Scientist: The target is a DUF6455 domain-containing protein from Phyllobacteriaceae: MGYFKLLDRISNRADLMERMMRKLGVREAVTQMPDAPSVMRNATIRCVSCSHSKECASWLDAATAPAHAPGYCRNRELFEFVADA

The starting binder is an antibody Fv: VH: QVQLVESGGGVVRPGRSLRLSCAASGFTFSRYDMNWVRQAPGKGLEWVAYISYDGSEKYYRDSVKGRFTISRDDSKNTLYLQMNSLRTEDTAVYYCARDNDDDDDGDDPTLSMDVWGLGTTVTVSS VL: DIVMTQSPLSLSVTPGEPASISCRSSQSSENYYDIQLIDWYLQKPGHSPQLLIYLDGQRASGVPDRFSGSGSGTEYTLKISRVEAEDVGVYYCMQHQPDSYTFGQGTKLEIK

Co-folded model of the target and the binder:
């Protein structure tokens, strides 16, 4: 993947990750974790390598106050962990 | 099933030309960026050239600029490297490599050069 | 004139023991999320290169979890937690750059 194309992908997938955290109401909880910058970086990387970005974007547009991320979401374990804490 | 097969290598004198081909199968070639990477005998890997999936971007290592041209023909699922004004320093095994697509249709998208061919040997000597 | 420098250039490891390979870039590839644009490749004897790690930590499909990558700034490390006979070959780091890709010079791994 070309360098600028890779940077654009990282930016676009980070936006999806942020939208998911806001939709689930877990963003504050994630940013309060120990070593939050590393947690955010790893969560972003999981979205960069995700094959469901179109499905994810559509789900985010349609969902209202969801309790859980979609089953395909590679960040679901992180989100469940912080929601229970 | 995903496969890249290079051809067109040979033995030539300095100053001559060769055209390498890389035949792709088992994936949608037109969705992927592609690279040529070479390896001189007993040496390490050296990136040579890149072409974007739509052909709109091409990059070359400095030592081959103006002499080598990367191109693609999506109707034939084939990547090319036209090598002009060959030098003894161009002697190497040449690999084509698929640079991963950012299309979301894949099951497990791995980025970067995830599929490599077997290589074709170019020898430039007097 | 970006240079990737690997160390060691050669190492010999007893099976079952760990191995560590370093790669240093003359220029950082940082971005907003501090995601390192570094790949690791293995070339087994007589074979084409194969991708092991991308984005300085993501394992390619089929790569065992005994392989891991990490790094920051200009220094990156590939680790093998328990070396197996099939891990023999030459390891290359590579940095993505705006108009090029740059490989390190390679690290040969052998079994004692």
């Amino acid at each position: 993947m070309g360098y600028f194309k890779l940077l654009d992908r990282i930016s676009n997938r980070a936006d999806l990750m942020e939208r998911m955290m806001r939709k689930l109401g877990v963003r504050e909880a994630v940013t309060q974790m120990p070593d939050a910058p590393s947690v955010m970086r790893n969560a972003t990387i999981r979205c960069v390598s995700c094959s469901h970005s179109k499905e994810c974007a559509s789900w985010l547009d349609a969902a209202t106050a969801p309790a859980h991320a979609p089953g395909y979401c590679r960040n679901r374990e992180l989100f469940e962990f912080v929601a229970d804490a | 099933q995903v496969q890249l097969v290079e051809s067109g290598g040979g033995v030539v004198r300095p100053g001559r030309s060769l055209r390498l081909s890389c035949a792709a199968s088992g994936f949608t070639f037109s969705r992927y960026d592609m690279n040529w990477v070479r390896q001189a005998p007993g040496k390490g890997l050296e990136w040579v050239a890149y072409i974007s999936y739509d052909g709109s971007e091409k990059y070359y290592r400095d030592s081959v600029k103006g002499r080598f041209t990367i191109s693609r023909d999506d109707s034939k699922n084939t990547l090319y490297l036209q090598m002009n004004s060959l030098r003894t320093e161009d002697t190497a095994v040449y690999y084509c490599a698929r640079d991963n697509d950012d299309d979301d249709d894949g099951d497990d998208p791995t980025l970067s050069m995830d599929v490599w061919g077997l290589g074709t040997t170019v020898t430039v000597s007097s | 004139d970006i240079v990737m420098t690997q160390s060691p250039l050669s190492l010999s490891v007893t099976p079952g023991e760990p191995a560590s390979i370093s790669c240093r870039s003359s220029q950082s590839s940082e971005n907003y999320y501090d995601i390192q644009l570094i790949d690791w490749y293995l070339q087994k004897p007589g074979h084409s290169p194969q991708l092991l790690i991308y984005l300085d930590g993501q394992r390619a499909s089929g790569v065992p979890d005994r392989f891991s990558g990490s790094g920051s700034g200009t220094e990156y490390t590939l680790k093998i937690s328990r070396v197996e006979a099939e891990d023999v070959g030459v390891y290359y780091c590579m940095q993505h750059q705006p108009d090029s890709y740059t490989f390190g010079q390679g690290t040969k791994l052998e079994i004692k």

Where does it sit?

Colleague: The structures are computed, so every binding effect is a prediction rather than a measurement. Numbering is sequential along each chain. The light chain covers a hydrophobic helical surface including target Y3, L6, I10, I45 and V48, while the heavy chain reaches target M1, K5 and R9. Target R13, R41 and R74 add positive charge nearby.

Scientist: Light-chain Q97 only grazes target Y3. Tell me whether the Q97G mutant gains or loses affinity.

Colleague: Neither; predicted affinity is about the same. Glycine also grazes Y3, suggesting the side chain adds little. Heavy-chain D103 gains a salt bridge to target R13, but the starting design remains the incumbent, our best so far.

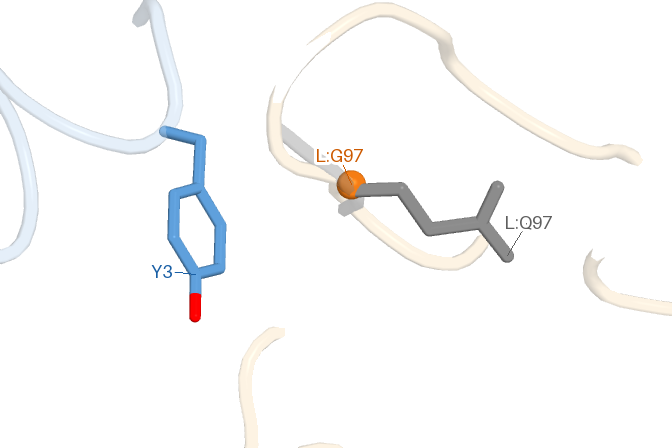
Light-chain Q97G is shown beside target Y3, with the old side chain gray, the new orange and the target blue. Dashes in these pictures mark polar contacts in a single prediction; the description keeps to bonds found in a majority of the models.

Scientist: Light-chain D34 brushes target R41, light-chain G57 has no lasting contact, and light-chain Q58 rests on target I45. What are D34G, G57M and Q58E together likely to do to binding?

Colleague: Enhance it, by prediction, making this mutant the incumbent. The glycine still brushes R41, while the methionine lies against target N42 and I45. The glutamate keeps I45, hydrogen-bonds to target S49 and forms a salt bridge with target R74. Added packing and charge pairing probably help, though the credit is shared.

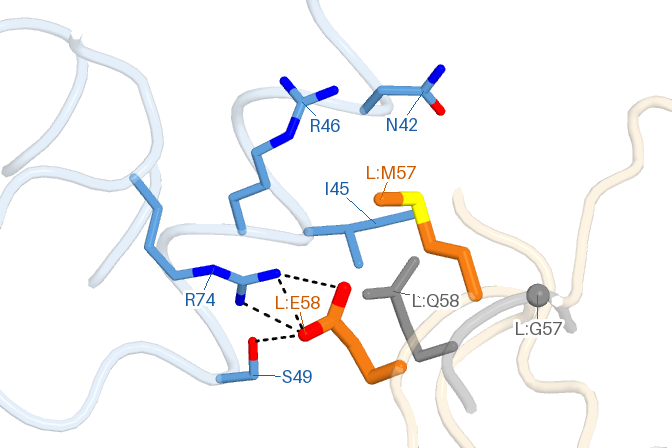
Light-chain Q58E and G57M are shown with target N42, I45, R46, S49 and R74.

Scientist: Light-chain S29 hardly reaches target Y3. Could S29F boost binding?

Colleague: No, predicted binding stays about level, and the incumbent stands. The ring also only skims Y3, so its bulk apparently adds no useful packing.

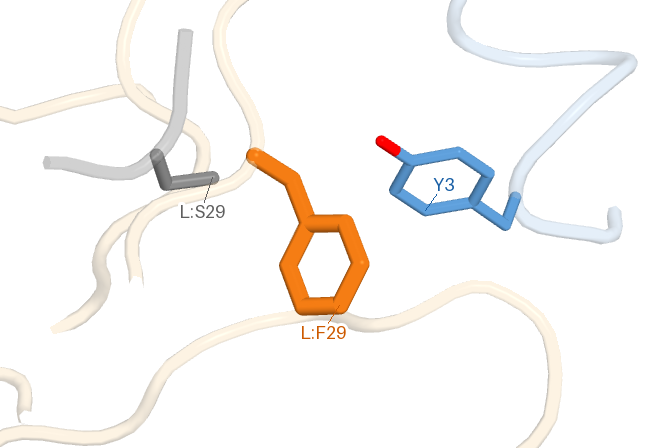
Light-chain S29F is shown with target Y3.

Scientist: Heavy-chain Y59 and light-chain Y101 both touch target M1, and light-chain D56 pairs with target R41. Would Y59A, D56K and Y101A be a gain or a loss?

Colleague: A large predicted loss. Neither alanine holds M1, the lysine puts a positive charge beside R41, and the binder shifts. Lost packing and repulsion could both contribute.

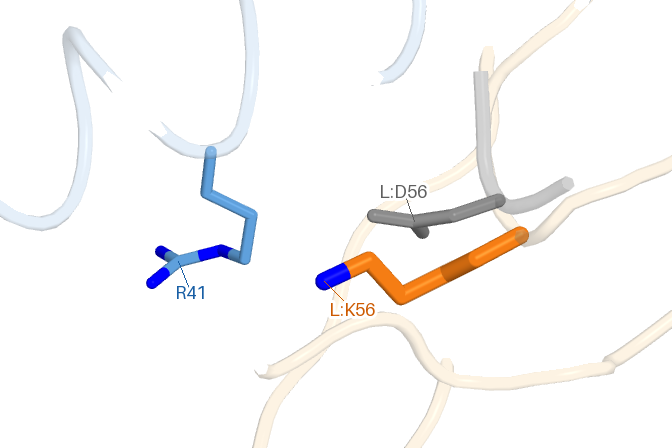
Light-chain D56K is shown with target R41.

Scientist: Heavy-chain Y50 touches target M1 and hydrogen-bonds to its backbone. Light-chain Y33 covers target I10, S11 and A14, hydrogen-bonding to S11, and light-chain L55 meets target L6 and V48. Would binding be better or worse after Y50G, Y33W and L55F?

Colleague: Worse, in the model. Glycine lets go of M1, tryptophan loses A14 and the S11 hydrogen bond, and phenylalanine keeps the leucine's partners. Losing either tyrosine may be responsible.

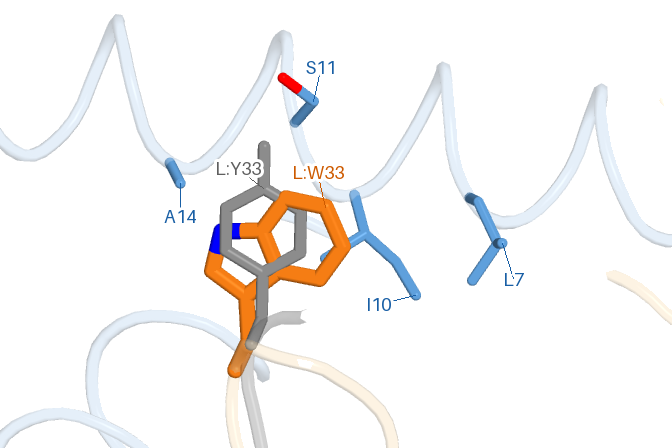
Light-chain Y33W is shown with target L7, I10, S11 and A14.

Scientist: Heavy-chain D33 forms a salt bridge with target K5, light-chain M57 lies on target N42 and I45, and light-chain Y101 meets target M1. Tell me whether combining D33H, M57L and Y101I gains or loses affinity.

Colleague: It loses a great deal of predicted affinity. Histidine trades the salt bridge for contact with M1, leucine keeps the methionine's partners, and isoleucine loses M1. The missing charge and the missing tyrosine ring are both plausible causes.

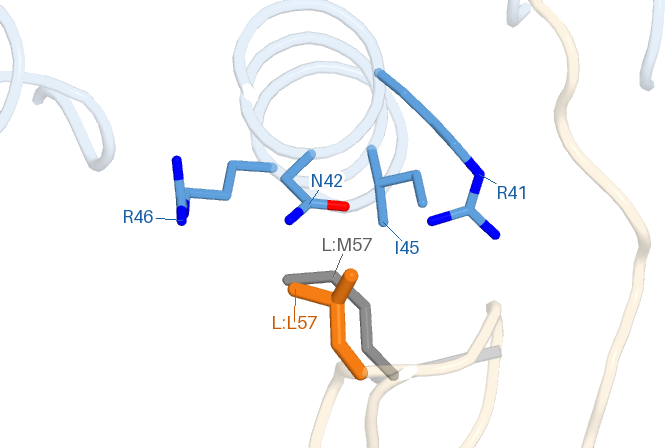
Light-chain M57L is shown with target R41, N42, I45 and R46.

Scientist: Light-chain N31 sits against target L7. What's N31Y likely to do?

Colleague: Next to nothing, as modelled, so it is not kept. Tyrosine touches target L7 and I10 and hydrogen-bonds to the L7 backbone. But the binder shifts, losing heavy-chain bonds to target K5 and M1, which may cancel the benefit.

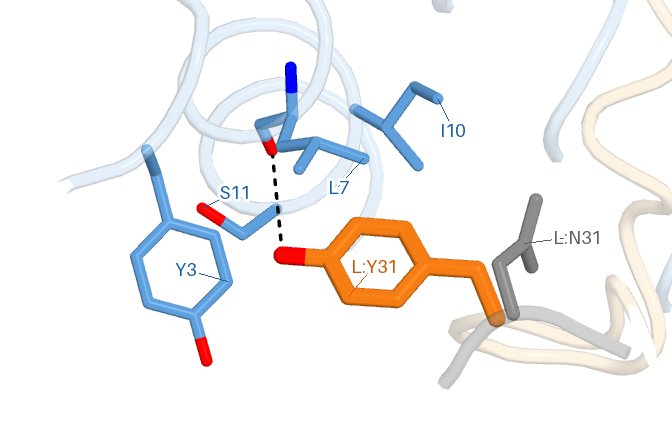
Light-chain N31Y is shown with target Y3, L7, I10 and S11.

Scientist: Light-chain G34 skims target R41, light-chain D56 pairs with that arginine, and light-chain Y101 touches target M1. Could G34I, D56K and Y101E boost binding?

Colleague: No, they are predicted to reduce it. The binder shifts, isoleucine still only skims R41, lysine exchanges the salt bridge for a hydrogen bond to target N42, and glutamate loses M1. The new bond probably cannot repay those losses.

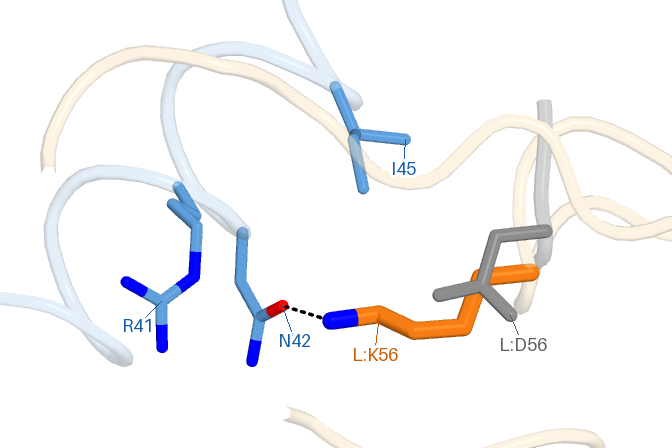
Light-chain D56K is shown with target R41, N42 and I45.

Scientist: Light-chain H96 makes glancing contact with target Y3. Would H96K be a gain or a loss?

Colleague: A predicted gain, and this mutant becomes the incumbent. Lysine only brushes target Y3 and L6, so its own contacts don't explain the result. The effect may be indirect: heavy-chain D107 gains a hydrogen bond to the backbone of target K54.

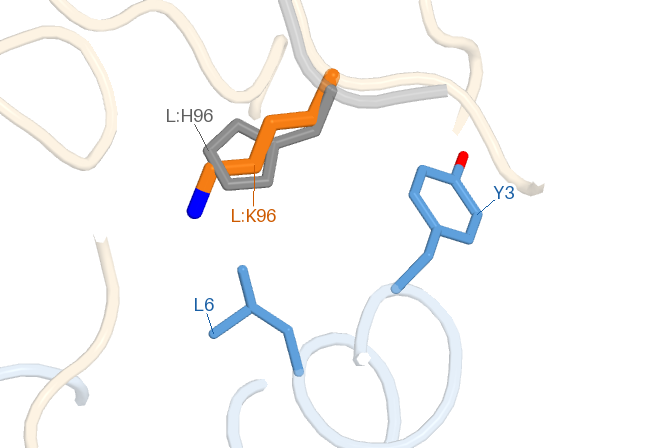
Light-chain H96K is shown with target Y3 and L6.

Scientist: Light-chain G34 now makes a backbone hydrogen bond to target R41, light-chain M57 covers target N42, I45 and R46, and light-chain E58 engages target I45, S49 and R74. Would binding be better or worse after reverting with G34D, M57G and E58Q?

Colleague: Far worse, by prediction. Aspartate gains a salt bridge to R41, but glycine loses the methionine's packing, and glutamine keeps I45 and the S49 hydrogen bond without pairing with R74. Those losses, along with some heavy-chain bonds to target R9 and R13, seem to outweigh the new bridge.

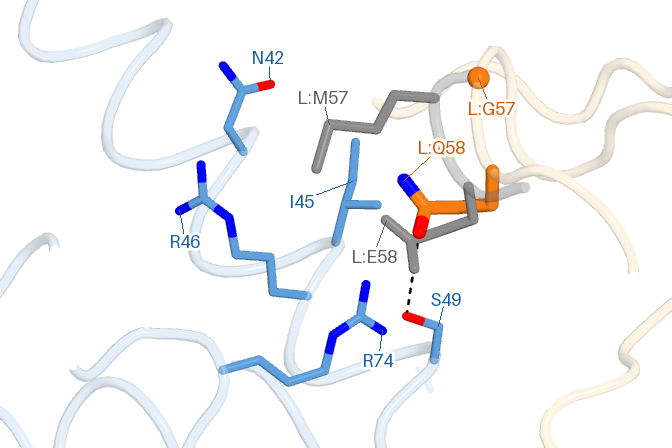
Light-chain E58Q and M57G are shown with target N42, I45, R46, S49 and R74.

Scientist: Light-chain Y101 rests against target M1. Tell me whether Y101V alone gains or loses affinity.

Colleague: Predicted affinity falls sharply. Valine has no stable contact, and heavy-chain Y50 and Y59 lose M1 too. The ring probably completes an aromatic cradle for the target's N-terminus, which fits alanine, isoleucine and glutamate also failing to hold it.

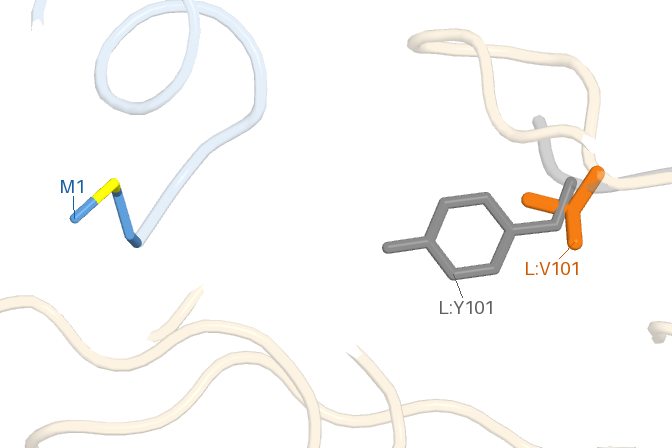
Light-chain Y101V is shown with target M1.

Scientist: Light-chain E58 touches target I45, hydrogen-bonds to target S49 and pairs with target R74. What's E58W likely to do?

Colleague: Greatly diminish binding, the model predicts. Tryptophan merely leans on S49. This polar spot beside an arginine appears to need a carboxylate more than bulk.

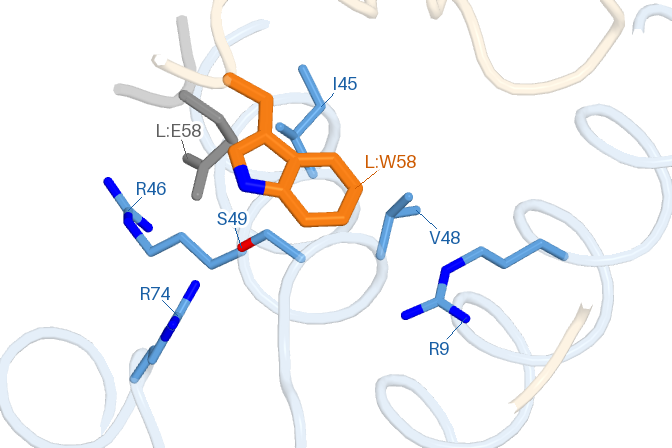
Light-chain E58W is shown with target R9, I45, R46, V48, S49 and R74.

Scientist: Light-chain D56 and E58 pair with target R41 and R74 respectively, while light-chain Q97 grazes target M1 and Y3. Could D56G, E58M and Q97G boost binding?

Colleague: No, computed binding drops steeply. Methionine keeps the packing against target I45 and S49, but both salt bridges and the S49 hydrogen bond vanish. Q97G leaves its faint contacts unchanged and is about neutral in the starting design, so the lost acids are the likelier cause.

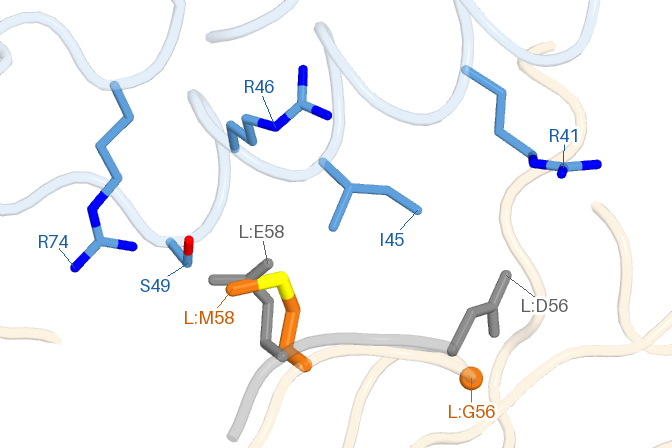
Light-chain E58M and D56G are shown with target R41, I45, R46, S49 and R74.

Scientist: Heavy-chain D105 touches target N12 and pairs with target R13, heavy-chain G106 makes backbone hydrogen bonds to target R9 and R13, and light-chain L37 covers target Y3 and L6. Would D105L, G106R and L37W be a gain or a loss?

Colleague: A predicted loss. Leucine only brushes target K54, the new arginine keeps just the R9 bond, and tryptophan swaps Y3 for target I10. A more positive loop probably suits the target's arginines poorly, though the tryptophan may contribute.

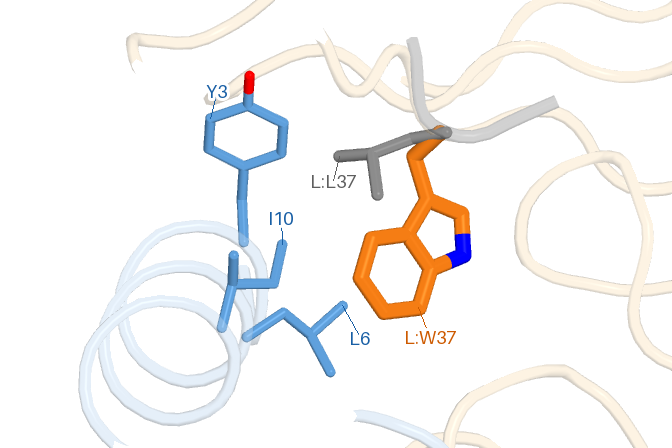
Light-chain L37W is shown with target Y3, L6 and I10.

Scientist: Take those same heavy-chain residues, bonded to target R9 and R13, plus light-chain L55, which meets target L6 and V48. Would binding be better or worse after D105S, G106I and L55Y?

Colleague: Much worse, as modelled. Serine gives up R13 for a backbone hydrogen bond to target K54, isoleucine scarcely reaches either arginine, and tyrosine keeps the leucine's partners. The loop may need both the acid's charge and glycine's flexibility, but no mutation is isolated here.

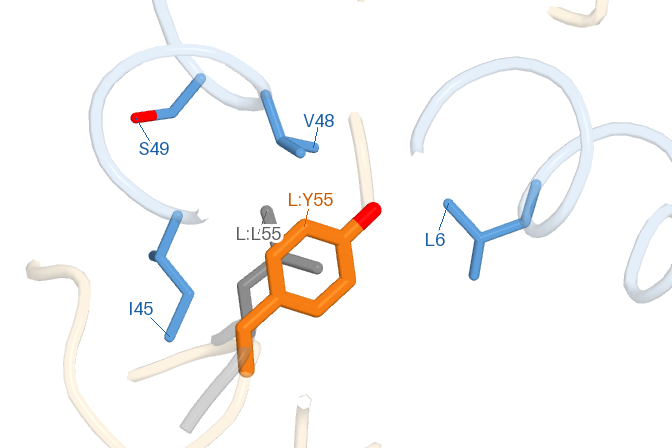
Light-chain L55Y is shown with target L6, I45, V48 and S49.

Scientist: Heavy-chain D107 pairs with target R13, lies along target S51 to S53, and hydrogen-bonds to target S53 and K54. Tell me whether D107S gains or loses affinity.

Colleague: It loses predicted affinity. Serine only grazes target C50 and S51, and although heavy-chain D104 picks up R13, that doesn't compensate. Serine probably lacks the charge and reach to link these two stretches of the target.

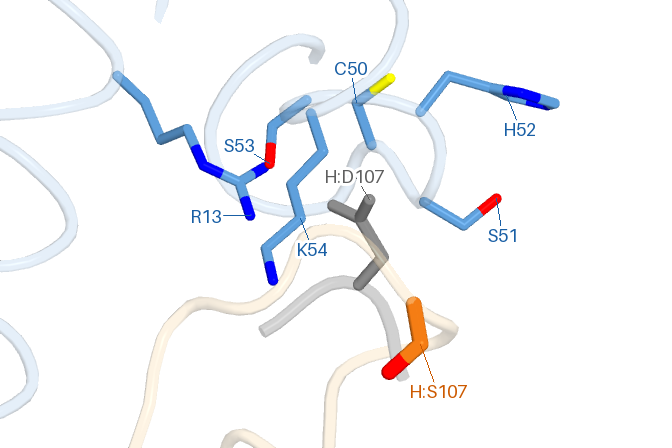
Heavy-chain D107S is shown with target R13, C50, S51, H52, S53 and K54.

Scientist: Which design comes out best overall?

Colleague: The incumbent with light-chain D34G, G57M, Q58E and H96K, predicted to bind far better than the start, with a confidently modelled interface: VH: QVQLVESGGGVVRPGRSLRLSCAASGFTFSRYDMNWVRQAPGKGLEWVAYISYDGSEKYYRDSVKGRFTISRDDSKNTLYLQMNSLRTEDTAVYYCARDNDDDDDGDDPTLSMDVWGLGTTVTVSS VL: DIVMTQSPLSLSVTPGEPASISCRSSQSSENYYGIQLIDWYLQKPGHSPQLLIYLDMERASGVPDRFSGSGSGTEYTLKISRVEAEDVGVYYCMQKQPDSYTFGQGTKLEIK

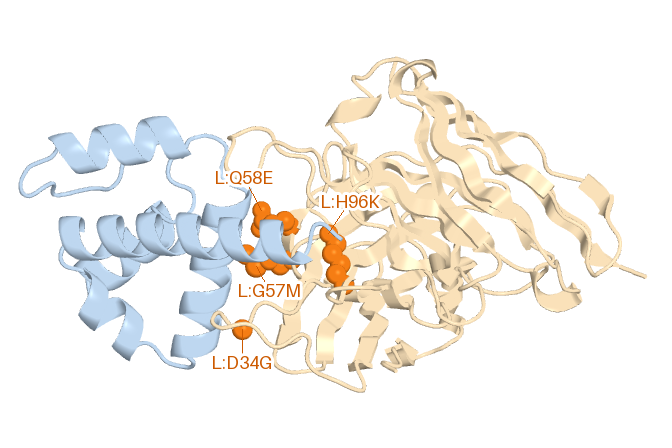
The whole final complex is shown with the target pale blue, the binder pale orange and side chains that differ from the start as orange spheres.

Scientist: So what does this target want from a binder?

Colleague: The predictions favor acids facing its arginines: light-chain E58 at target R74, heavy-chain D107 at target R13 and, judging only from combined mutations, heavy-chain D105 at R13 and light-chain D56 at target R41. They also favor aromatic rings around target M1, most clearly light-chain Y101, joined by heavy-chain Y50 and Y59.

On the helical surface, the favored design uses hydrophobic packing from light-chain Y33, I35, L37, L55 and M57, though their individual shares are unknown. Lysine is preferred over histidine at light-chain 96, for unclear reasons.

The predictions argue against removing those acids or rings, placing positive charge beside the target's arginines and, less certainly, replacing heavy-chain G106 with a bulky residue. Extra aromatic bulk at light-chain 29 or 31 brings no expected gain.